The starting design was an antibody Fv set against an archaeal KEOPS complex subunit, with VH lying across a helix and a neighbouring strand and VL covering the end of that strand. All structures and binding changes were computed predictions, not laboratory measurements.

Target: MPEYSAEIRIFFSSEEEAEIALKAVSLELGQEFERNSKSSAGVEGSSVLLKVVAENATALKASVNSYLKLIGLTYDILGGNSYG

Starting design: VH: QVQLVQSGGEVKKPGASVKVSCKASGYRVSYSIISWVRQAPGQGLEWMGWILILSGKTNYEQKFQGRVTMTTDTSTGTAYMELRSLTSDDTAVYYCARGGKDPYIIDPDHNLYVWGQGTTVTVSS VL: DIQLTQSPDSLAVSLGERATINCKSSQSLGRSYDPDQYLAWYQQKPGQPPKLLIYWASDRASGVPDRFSGSGSGTDFTLTISSLQAEDVAVYYCQQTYEPPFTFGGGTKVDIK

A model of the two together, with the target as the first chain:
């Protein structure tokens, strides 16, 4: 059966900023295995790597959009403050 | 490699609370999802819930909802499980265990790859 | 909640012989978007914490001897010890990792005949 998946890398100015973003997305992790998708996330250097596998394209889109909203909010917070 | 070291055994009276600690060590310990599992004397294994150290997000088995609180100290990589309103039925060995195979990512993989040594809690009057 | 029924409750097997433990789930542990079967097997020796043997129904955990193997899909799963050794005397538990609560089977005690 076809697998619907995405792998997304998001770049930040530092590993510290990437870990802040990881903490934000981790609030949504752990629920996908009970629904139509599963996801994992980690930090590599100054970037967040997010992987999503879903049962169909609609579920994949919904999951990816949710994570991108969280990442976008993180960028807004980091961009509105002094970077450490 | 991740290791889990739990706090020592405790004897409690009915109605008291107990708080068991589980210190994770290793690379990126804050990425750990820590599950709590207990085993009454001569009985099987009972899943209680999990907590992600990084965020403090939890999932509790309904039987324990309202009596259990799981917390974390991200700076030390320590997970805590507090069980309140103890009865003799809570006498058990309490284990913490780590999910996720890859220590470099947060993966809600609930296979329990690493186990703590267990903490014996005895509830008696 | 997903119930897991292990059989037998206990068995005695001669050294070097094959031991077979069954675990039956009240619902399928497979997902259409994932090739993995969401079942794990643990070994627990007296006075020790459980130790993971098999995850995703058939993958052997690091350091586990190759005489241990897992098989099955859907609702029916098997742990096999191809040639029982003295150190394999233990209680064996299955656990479903499909959805919370992540329930365990009742256990199967394996002894040497």
């Amino acid at each position: 059966m076809p697998e619907y998946s995405a792998e997304i890398r998001i770049f930040f100015s530092s590993e510290e900023e990437a870990e802040i973003a990881l903490k934000a997305v981790s609030l949504e992790l752990g629920q996908e295995f009970e629904r139509n998708s599963k996801s994992s996330a980690g930090v590599e250097g100054s970037s967040v790597l997010l992987k999503v596998v879903a049962e169909n394209a609609t579920a994949l889109k919904a999951s990816v959009n949710s994570y991108l909203k969280l990442i976008g909010l993180t960028y807004d917070i980091l961009g509105g403050n002094s970077y450490g | 490699q991740v290791q889990l070291v739990q706090s020592g055994g405790e004897v409690k009276k009915p109605g008291a609370s107990v708080k068991v600690s589980c210190k994770a060590s290793g690379y990126r310990v804050s990425y750990s999802i820590i599950s709590w599992v207990r085993q009454a004397p001569g009985q099987g294994l009972e899943w209680m819930g999990w907590i992600l150290i990084l965020s403090g997000k939890t999932n509790y088995e309904q039987k324990f909802q309202g009596r259990v609180t799981m917390t974390t100290d991200t700076s030390t990589g320590t997970a805590y499980m507090e069980l309140r309103s103890l009865t003799s039925d809570d006498t058990a060995v309490y284990y913490c265990a780590r999910g996720g195979k890859d220590p470099y990512i947060i993966d809600p993989d609930h296979n329990l790859y690493v186990w703590g040594q267990g903490t014996t809690v005895t509830v008696s009057s | 909640d997903i119930q897991l029924t292990q059989s037998p409750d206990s068995l005695a097997v001669s050294l070097g012989e094959r031991a077979t433990i069954n675990c039956k789930s009240s619902q399928s542990l497979g997902r259409s978007y994932d090739p993995d079967q969401y079942l794990a097997w643990y070994q627990q020796k007296p006075g020790q914490p459980p130790k993971l043997l098999i995850y995703w129904a058939s993958d052997r955990a690091s350091g586990v001897p190759d005489r241990f193997s897992g098989s099955g899909s859907g609702t029916d799963f098997t742990l096999t010890i191809s040639s029982l050794q003295a150190e394999d005397v233990a209680v064996y538990y299955c656990q479903q990792t499909y959805e919370p609560p992540f329930t365990f089977g009742g256990g199967t005690k394996v002894d040497i005949k």

Numbering runs sequentially along each chain. Binder residues carry a VH or VL label, and unlabelled residues belong to the target.

Along the helix, VH R28 formed a salt bridge with E15, VH Y31 rested on L22, VH L54 covered L22 and K23, and VH K57 hydrogen-bonded to the L27 backbone. CDR-H3 followed the strand from S40 to G42, with VH I106 pairing backbone to backbone with A41. In CDR-L1, VL Y33 lay on a patch made of N36, S37, K38, V53, A54 and E55, while VL D34 and VL Y38 made polar contacts with K38.

Round 1 combined VH L54N and VH H110N. The CDR-H2 leucine had covered L22 and K23, while the CDR-H3 histidine had no consistent partner. The variant scored below the starting design, which remained the baseline. It gave no reliable pose to inspect. Putting a polar amide against a nonpolar stretch of helix was a plausible cost, though the two edits could not be separated.

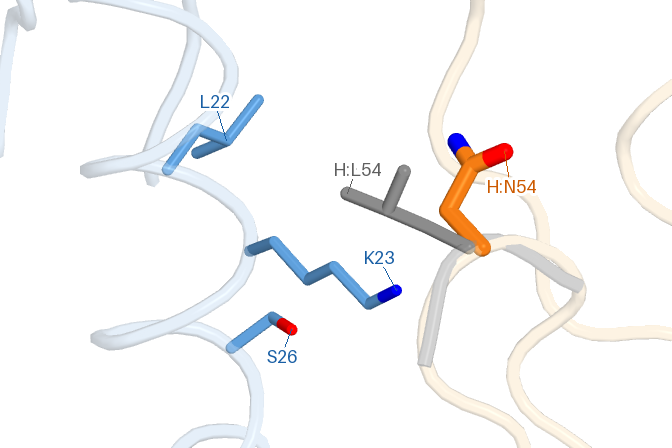
VH L54N overlaid on the earlier pose near L22, K23 and S26, with the old side chain gray, the new one orange and target residues blue. Here and below, any dashes link polar atoms that lie close in one sampled model; a bond that most other predictions lack is treated as absent in the text.

Round 2 made three edits: VH Y104W, VH D107Y and VL Y33W. VH Y104 had grazed G42 and V43, VH D107 had leaned on S40, and VL Y33 had occupied the patch around K38. This design was predicted to bind better and became the baseline. VH W104 only brushed G42, but VH Y107 spanned S39 and S40, and VL W33 kept the patch while adding a hydrogen bond to the R35 backbone. VL D36 also gained a salt bridge with K38. Broader aromatic coverage probably helped, although no single edit could take the credit.

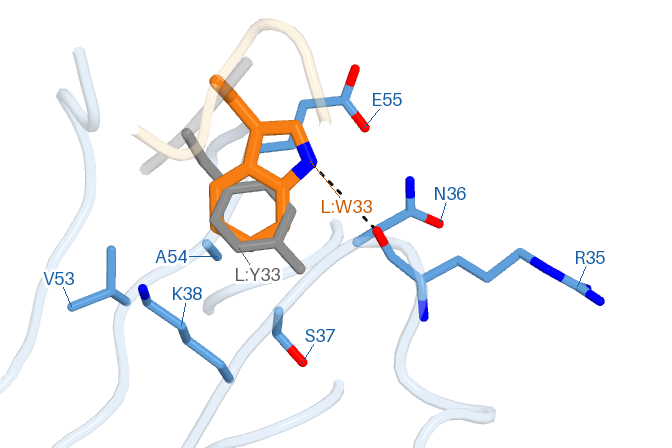
VL Y33W among target R35, N36, S37, K38, V53, A54 and E55.

Round 3 tried VH R28Y, VL Y38L and VL F102I. In the baseline, the arginine bridged to both E15 and E19, while the two VL rings skimmed K38 and E32, respectively. Predicted binding was worse, and the edits were dropped. The pose moved, VH Y28 made only glancing contact with E19 and L22, and neither new VL residue held the target. VH K57 also lost its bond to L27. Removing a positive charge opposite two glutamates may have loosened the hold on the helix.

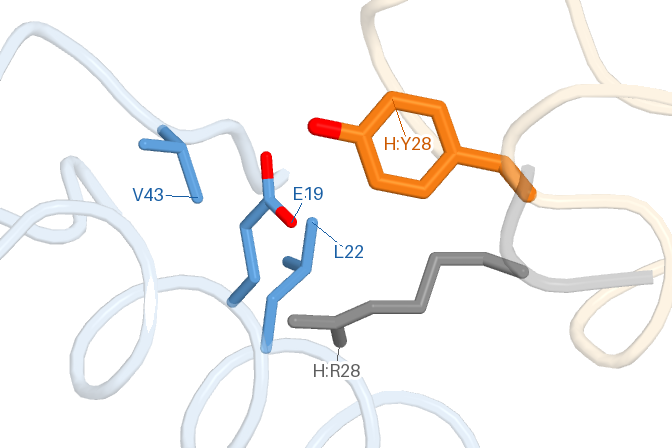
VH R28Y near E19, L22 and V43, with the old binder overlaid on the new pose.

Round 4 was a single edit, VH P108Y, at a CDR-H3 proline that sat against G30. It scored above the baseline and was carried forward. The tyrosine covered both L29 and G30 and hydrogen-bonded to the S26 backbone. VH K57 gained a bond to the L29 backbone, though VH Y107 came away from S39. The likely benefit was a longer side chain offering both a ring and a hydroxyl near the end of the helix.

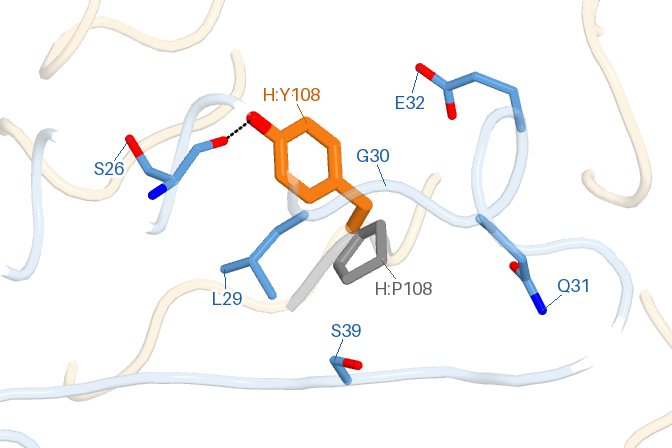
VH P108Y with target S26, L29, G30, Q31, E32 and S39.

Round 5 paired VH L54F with VL E99G. The leucine had lain against L22 and K23, and the CDR-L3 glutamate had formed a salt bridge with R35. The pair scored far below the baseline and was discarded. The phenylalanine kept the leucine's partners, whereas the glycine offered R35 nothing, and VH K57 no longer rested on L27. The missing salt bridge was the most visible explanation, but a poor fit of the larger ring remained possible.

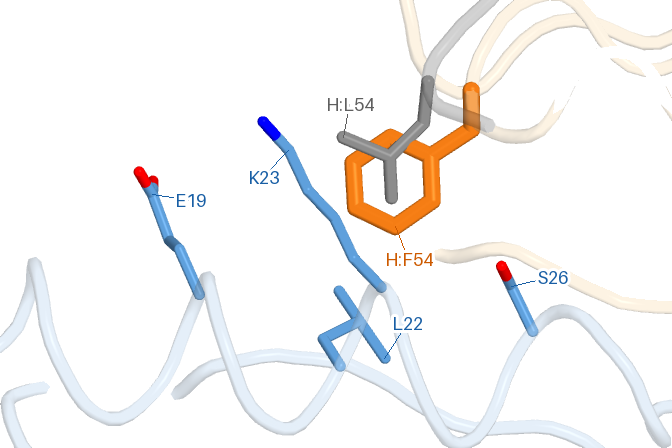
VH L54F beside target E19, L22, K23 and S26.

Round 6 tested VH S55T alone, at a CDR-H2 serine on the fringe of K23, S26 and L27. Predicted binding was about the same, so the baseline stood. The threonine settled against K23, and VH N59 picked up a hydrogen bond to E32. These added contacts apparently contributed little.

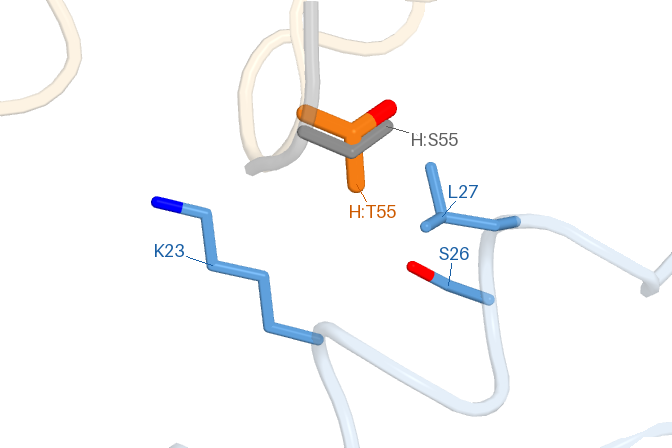
VH S55T beside target K23, S26 and L27.

Round 7 changed CDR-L1 with VL W33Q and VL P35V. The tryptophan had filled the patch around K38, and the proline had made no lasting contact. The variant was predicted to bind far worse and was set aside. The glutamine left the patch, VL D34 lost its salt bridge, and the Fv shifted, bringing VL V35 onto P2 and several VH residues onto target F33. This suggested that the aromatic ring had anchored VL, perhaps with the proline holding the loop in shape.

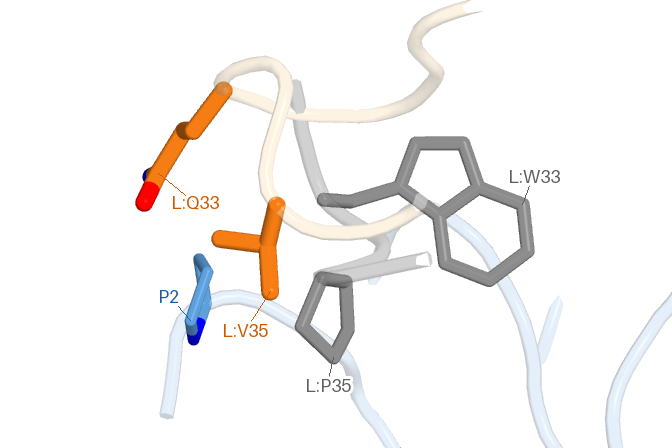
VL W33Q and VL P35V with target P2, the old binder overlaid on the new pose.

Round 8 introduced VH Y108M and VL W33Y. VH Y108 had covered L29 and G30 and bonded to the S26 backbone, while VL W33 had held its patch. The result scored below the baseline, and neither edit was kept. The methionine preserved the packing but lost the hydrogen bond. The tyrosine retained the whole patch and bonded to the S37 backbone. Either the missing VH hydroxyl or the smaller VL ring could have been responsible.

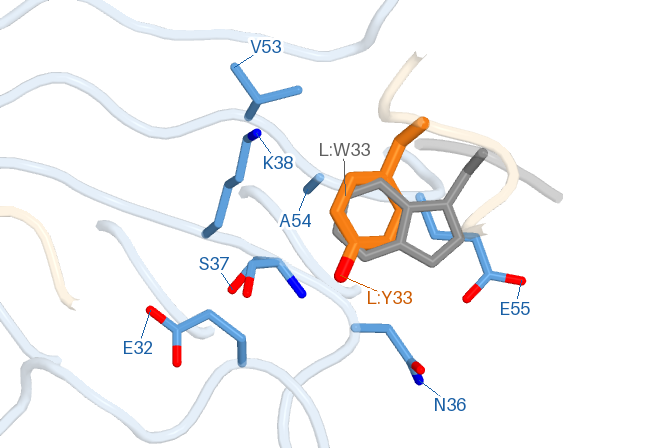
VL W33Y among target E32, N36, S37, K38, V53, A54 and E55.

Round 9 put VL W33Y together with VL P35D, again replacing the tryptophan on the K38 patch and the proline that had no partner. Binding was predicted to be worse, leaving the baseline unchanged. The tyrosine gained packing and a backbone hydrogen bond at E34 but let go of V53, and the aspartate found no stable contact. Together with round 8, this hinted that tryptophan suited the patch better than tyrosine, although neither round isolated that edit.

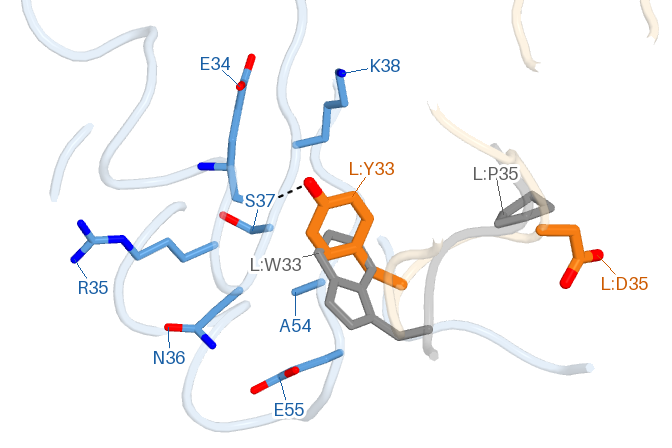
VL W33Y and VL P35D with target E34 through K38, A54 and E55.

Round 10 combined VH K57T, VL R31L and VL Y38G. The lysine had rested on L27 and bonded to the L27 and L29 backbones, while the VL residues had lightly touched R35 and K38, respectively. This set scored far below the baseline and was dropped. The threonine scarcely reached L27, the leucine still grazed R35, and the glycine had no partner. VL W33 gained a bond to the R35 backbone but slipped off K38. Threonine was probably too short to replace lysine at the helix end, and the glycine may have left CDR-L1 less supported.

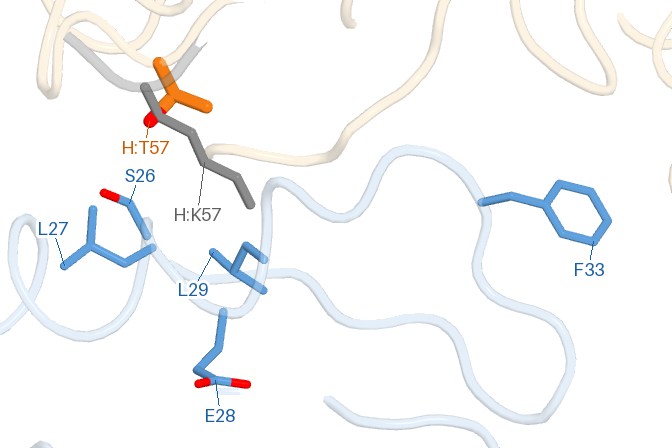
VH K57T near target S26, L27, E28, L29 and F33.

Round 11 made VH Y31G and VH L52F, where the tyrosine had leaned on L22 and the leucine had just reached S26. Predicted binding was far worse, and the baseline stayed. No dependable pose emerged, so contacts could not explain the result. Uncovering L22 and crowding the helix near S26 were both possibilities.

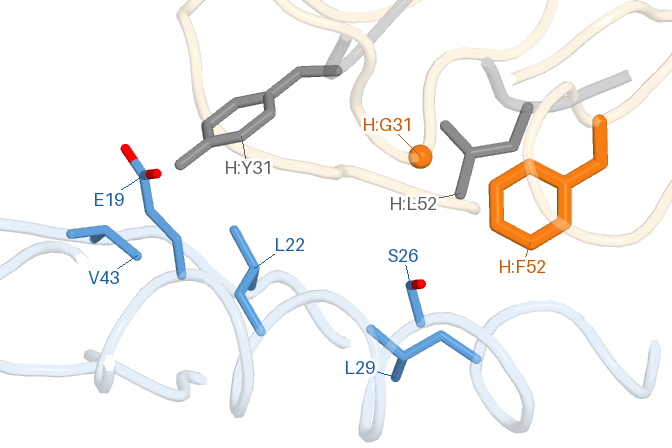
VH Y31G and VH L52F with target E19, L22, S26, L29 and V43.

Round 12 joined VH S55T to VH P103Y. The serine had skimmed K23, S26 and L27, and the CDR-H3 proline had no regular target contact. The design scored above the baseline and replaced it. The threonine now lay against S26 and L27. VH Y103 made no stable contact itself, but its loop sat differently: VH W104 spread over the strand, VH I105 supplied the backbone pairing with A41, and VH Y108 lay on K38 and S39. VH Y107 gained a hydrogen bond to S26 and a backbone pairing with S39. Because VH S55T alone had made little difference to the same baseline, replacing the proline probably let CDR-H3 settle better, possibly with help from the threonine.

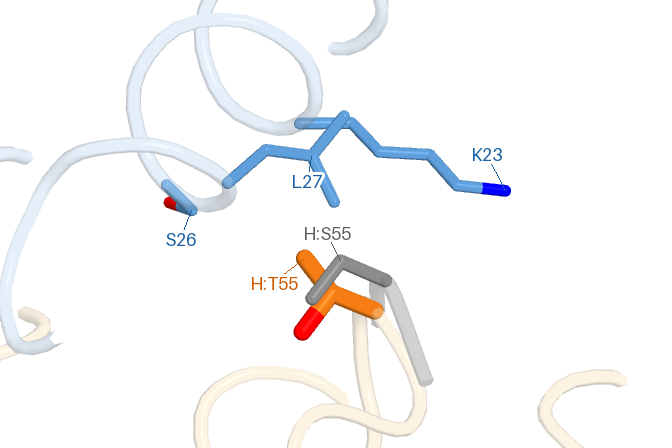
VH S55T with target K23, S26 and L27.

Round 13 tried VH W104D and VH I106S. The tryptophan now covered S40, A41, G42, L49 and K51, and the isoleucine touched S40. The variant scored about level with the baseline and was not adopted. The aspartate hydrogen-bonded to S40 and stayed against A41, while the serine only brushed S39 and S40. Either the new bond offset the lost packing, or these bulky side chains mattered less than their contacts implied.

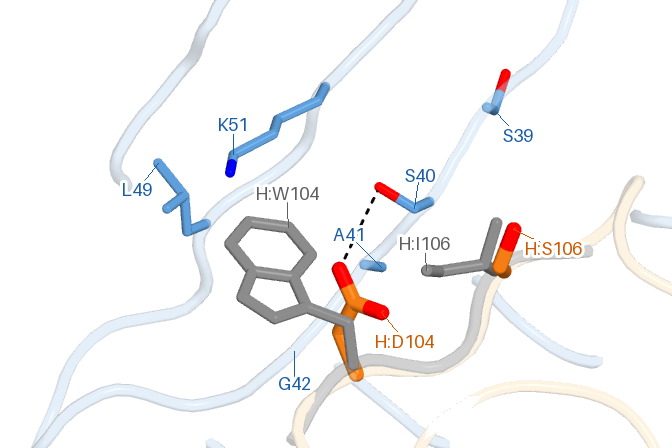
VH W104D and VH I106S with target S39, S40, A41, G42, L49 and K51.

Round 14 paired VH Y107S with VL W33F. The tyrosine had lain among S26, L29, G30 and S39 to A41, bonding to S26 and the S39 backbone, and the tryptophan had covered the K38 patch. The pair was predicted to bind far worse and was discarded. The serine kept the backbone pairing and found E34, but lost the ring's packing and the S26 bond. The phenylalanine held all of the patch except K38. Reduced aromatic surface at one or both sites was the likely cause.

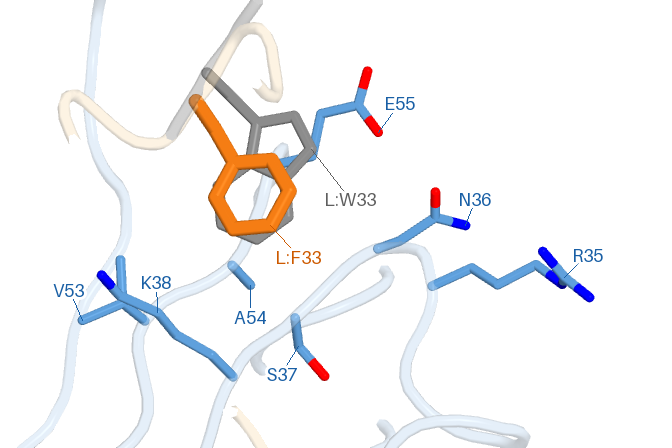
VL W33F among target R35, N36, S37, K38, V53, A54 and E55.

Round 15 brought in VH T55N, VL Y38Q and VL E99M. The threonine had rested on S26 and L27, the tyrosine had grazed K38, and the glutamate had paired with R35. The trio scored far below the baseline and was not kept. The asparagine bonded to S26 while VH Y107 lost its hold there, suggesting competition for that serine. Neither new VL residue engaged the target. As in round 5, a large drop accompanied loss of the R35 salt bridge, again alongside other edits.

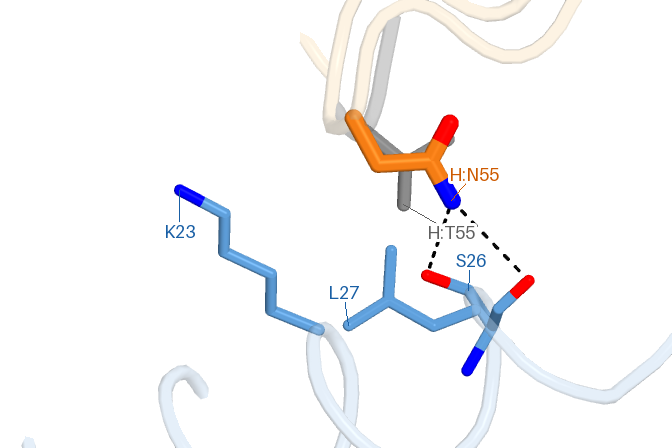
VH T55N beside target K23, S26 and L27.

Round 16 made VH I105L and VL Y98K. The isoleucine had pressed on L22 while pairing with the A41 backbone, and the CDR-L3 tyrosine had lightly touched R35. Predicted binding was far worse, so both edits were dropped. The leucine kept the backbone bond but lost L22, and the lysine made no lasting contact. VL R31 also lost its bonds to the E34 and R35 backbones. Altered branching may have spoiled the fit at L22, and a positive charge near R35 may have unsettled that loop.

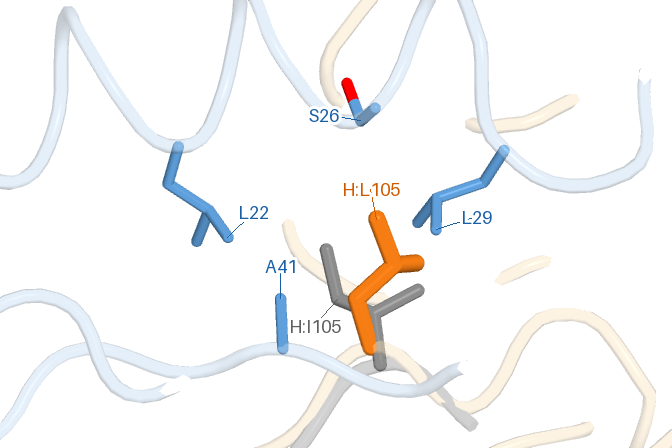
VH I105L with target L22, S26, L29 and A41.

The best design overall was the round 12 baseline, carrying VH S55T, VH P103Y, VH Y104W, VH D107Y, VH P108Y and VL Y33W. It was predicted to bind far better than the start, with moderate confidence in the modelled interface.

Final design: VH: QVQLVQSGGEVKKPGASVKVSCKASGYRVSYSIISWVRQAPGQGLEWMGWILILTGKTNYEQKFQGRVTMTTDTSTGTAYMELRSLTSDDTAVYYCARGGKDYWIIYYDHNLYVWGQGTTVTVSS VL: DIQLTQSPDSLAVSLGERATINCKSSQSLGRSWDPDQYLAWYQQKPGQPPKLLIYWASDRASGVPDRFSGSGSGTDFTLTISSLQAEDVAVYYCQQTYEPPFTFGGGTKVDIK

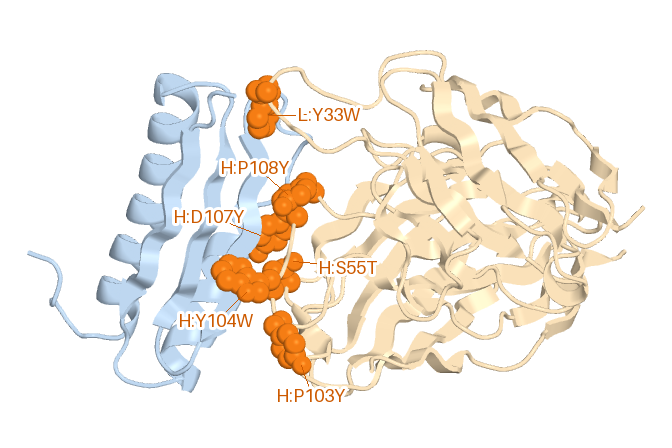
The whole final complex, with the target pale blue, the binder pale orange and side chains that differ from the start as orange spheres.

The predictions favored a binder that held the helix, the strand and the R35 loop together, though most positions were judged through combined edits. Large aromatics were preferred at the centre: tryptophan at VL 33 on the K38 patch, tyrosine at VH 107 between helix and strand, and tyrosine at VH 108, whose gain over proline was shown in isolation. CDR-H3 fared best with its backbone paired to S39 and A41, isoleucine at VH 105 against L22, and tyrosine replacing proline at VH 103. VH 104 and VH 106 tolerated smaller polar residues when changed together.

Along the helix, the favored design kept tyrosine at VH 31 and leucine at VH 54 over L22, a small hydroxyl residue at VH 55, and a long lysine at VH 57 reaching the L27 backbone. Complementary charges framed the site, with VH R28 facing E15, VL D34 and VL D36 facing K38, and VL E99 facing R35. The predictions argued against removing the charges at VH 28, VH 57 or VL 99, shrinking the anchoring rings, placing an amide where it competed for S26, or adding a positive charge beside R35.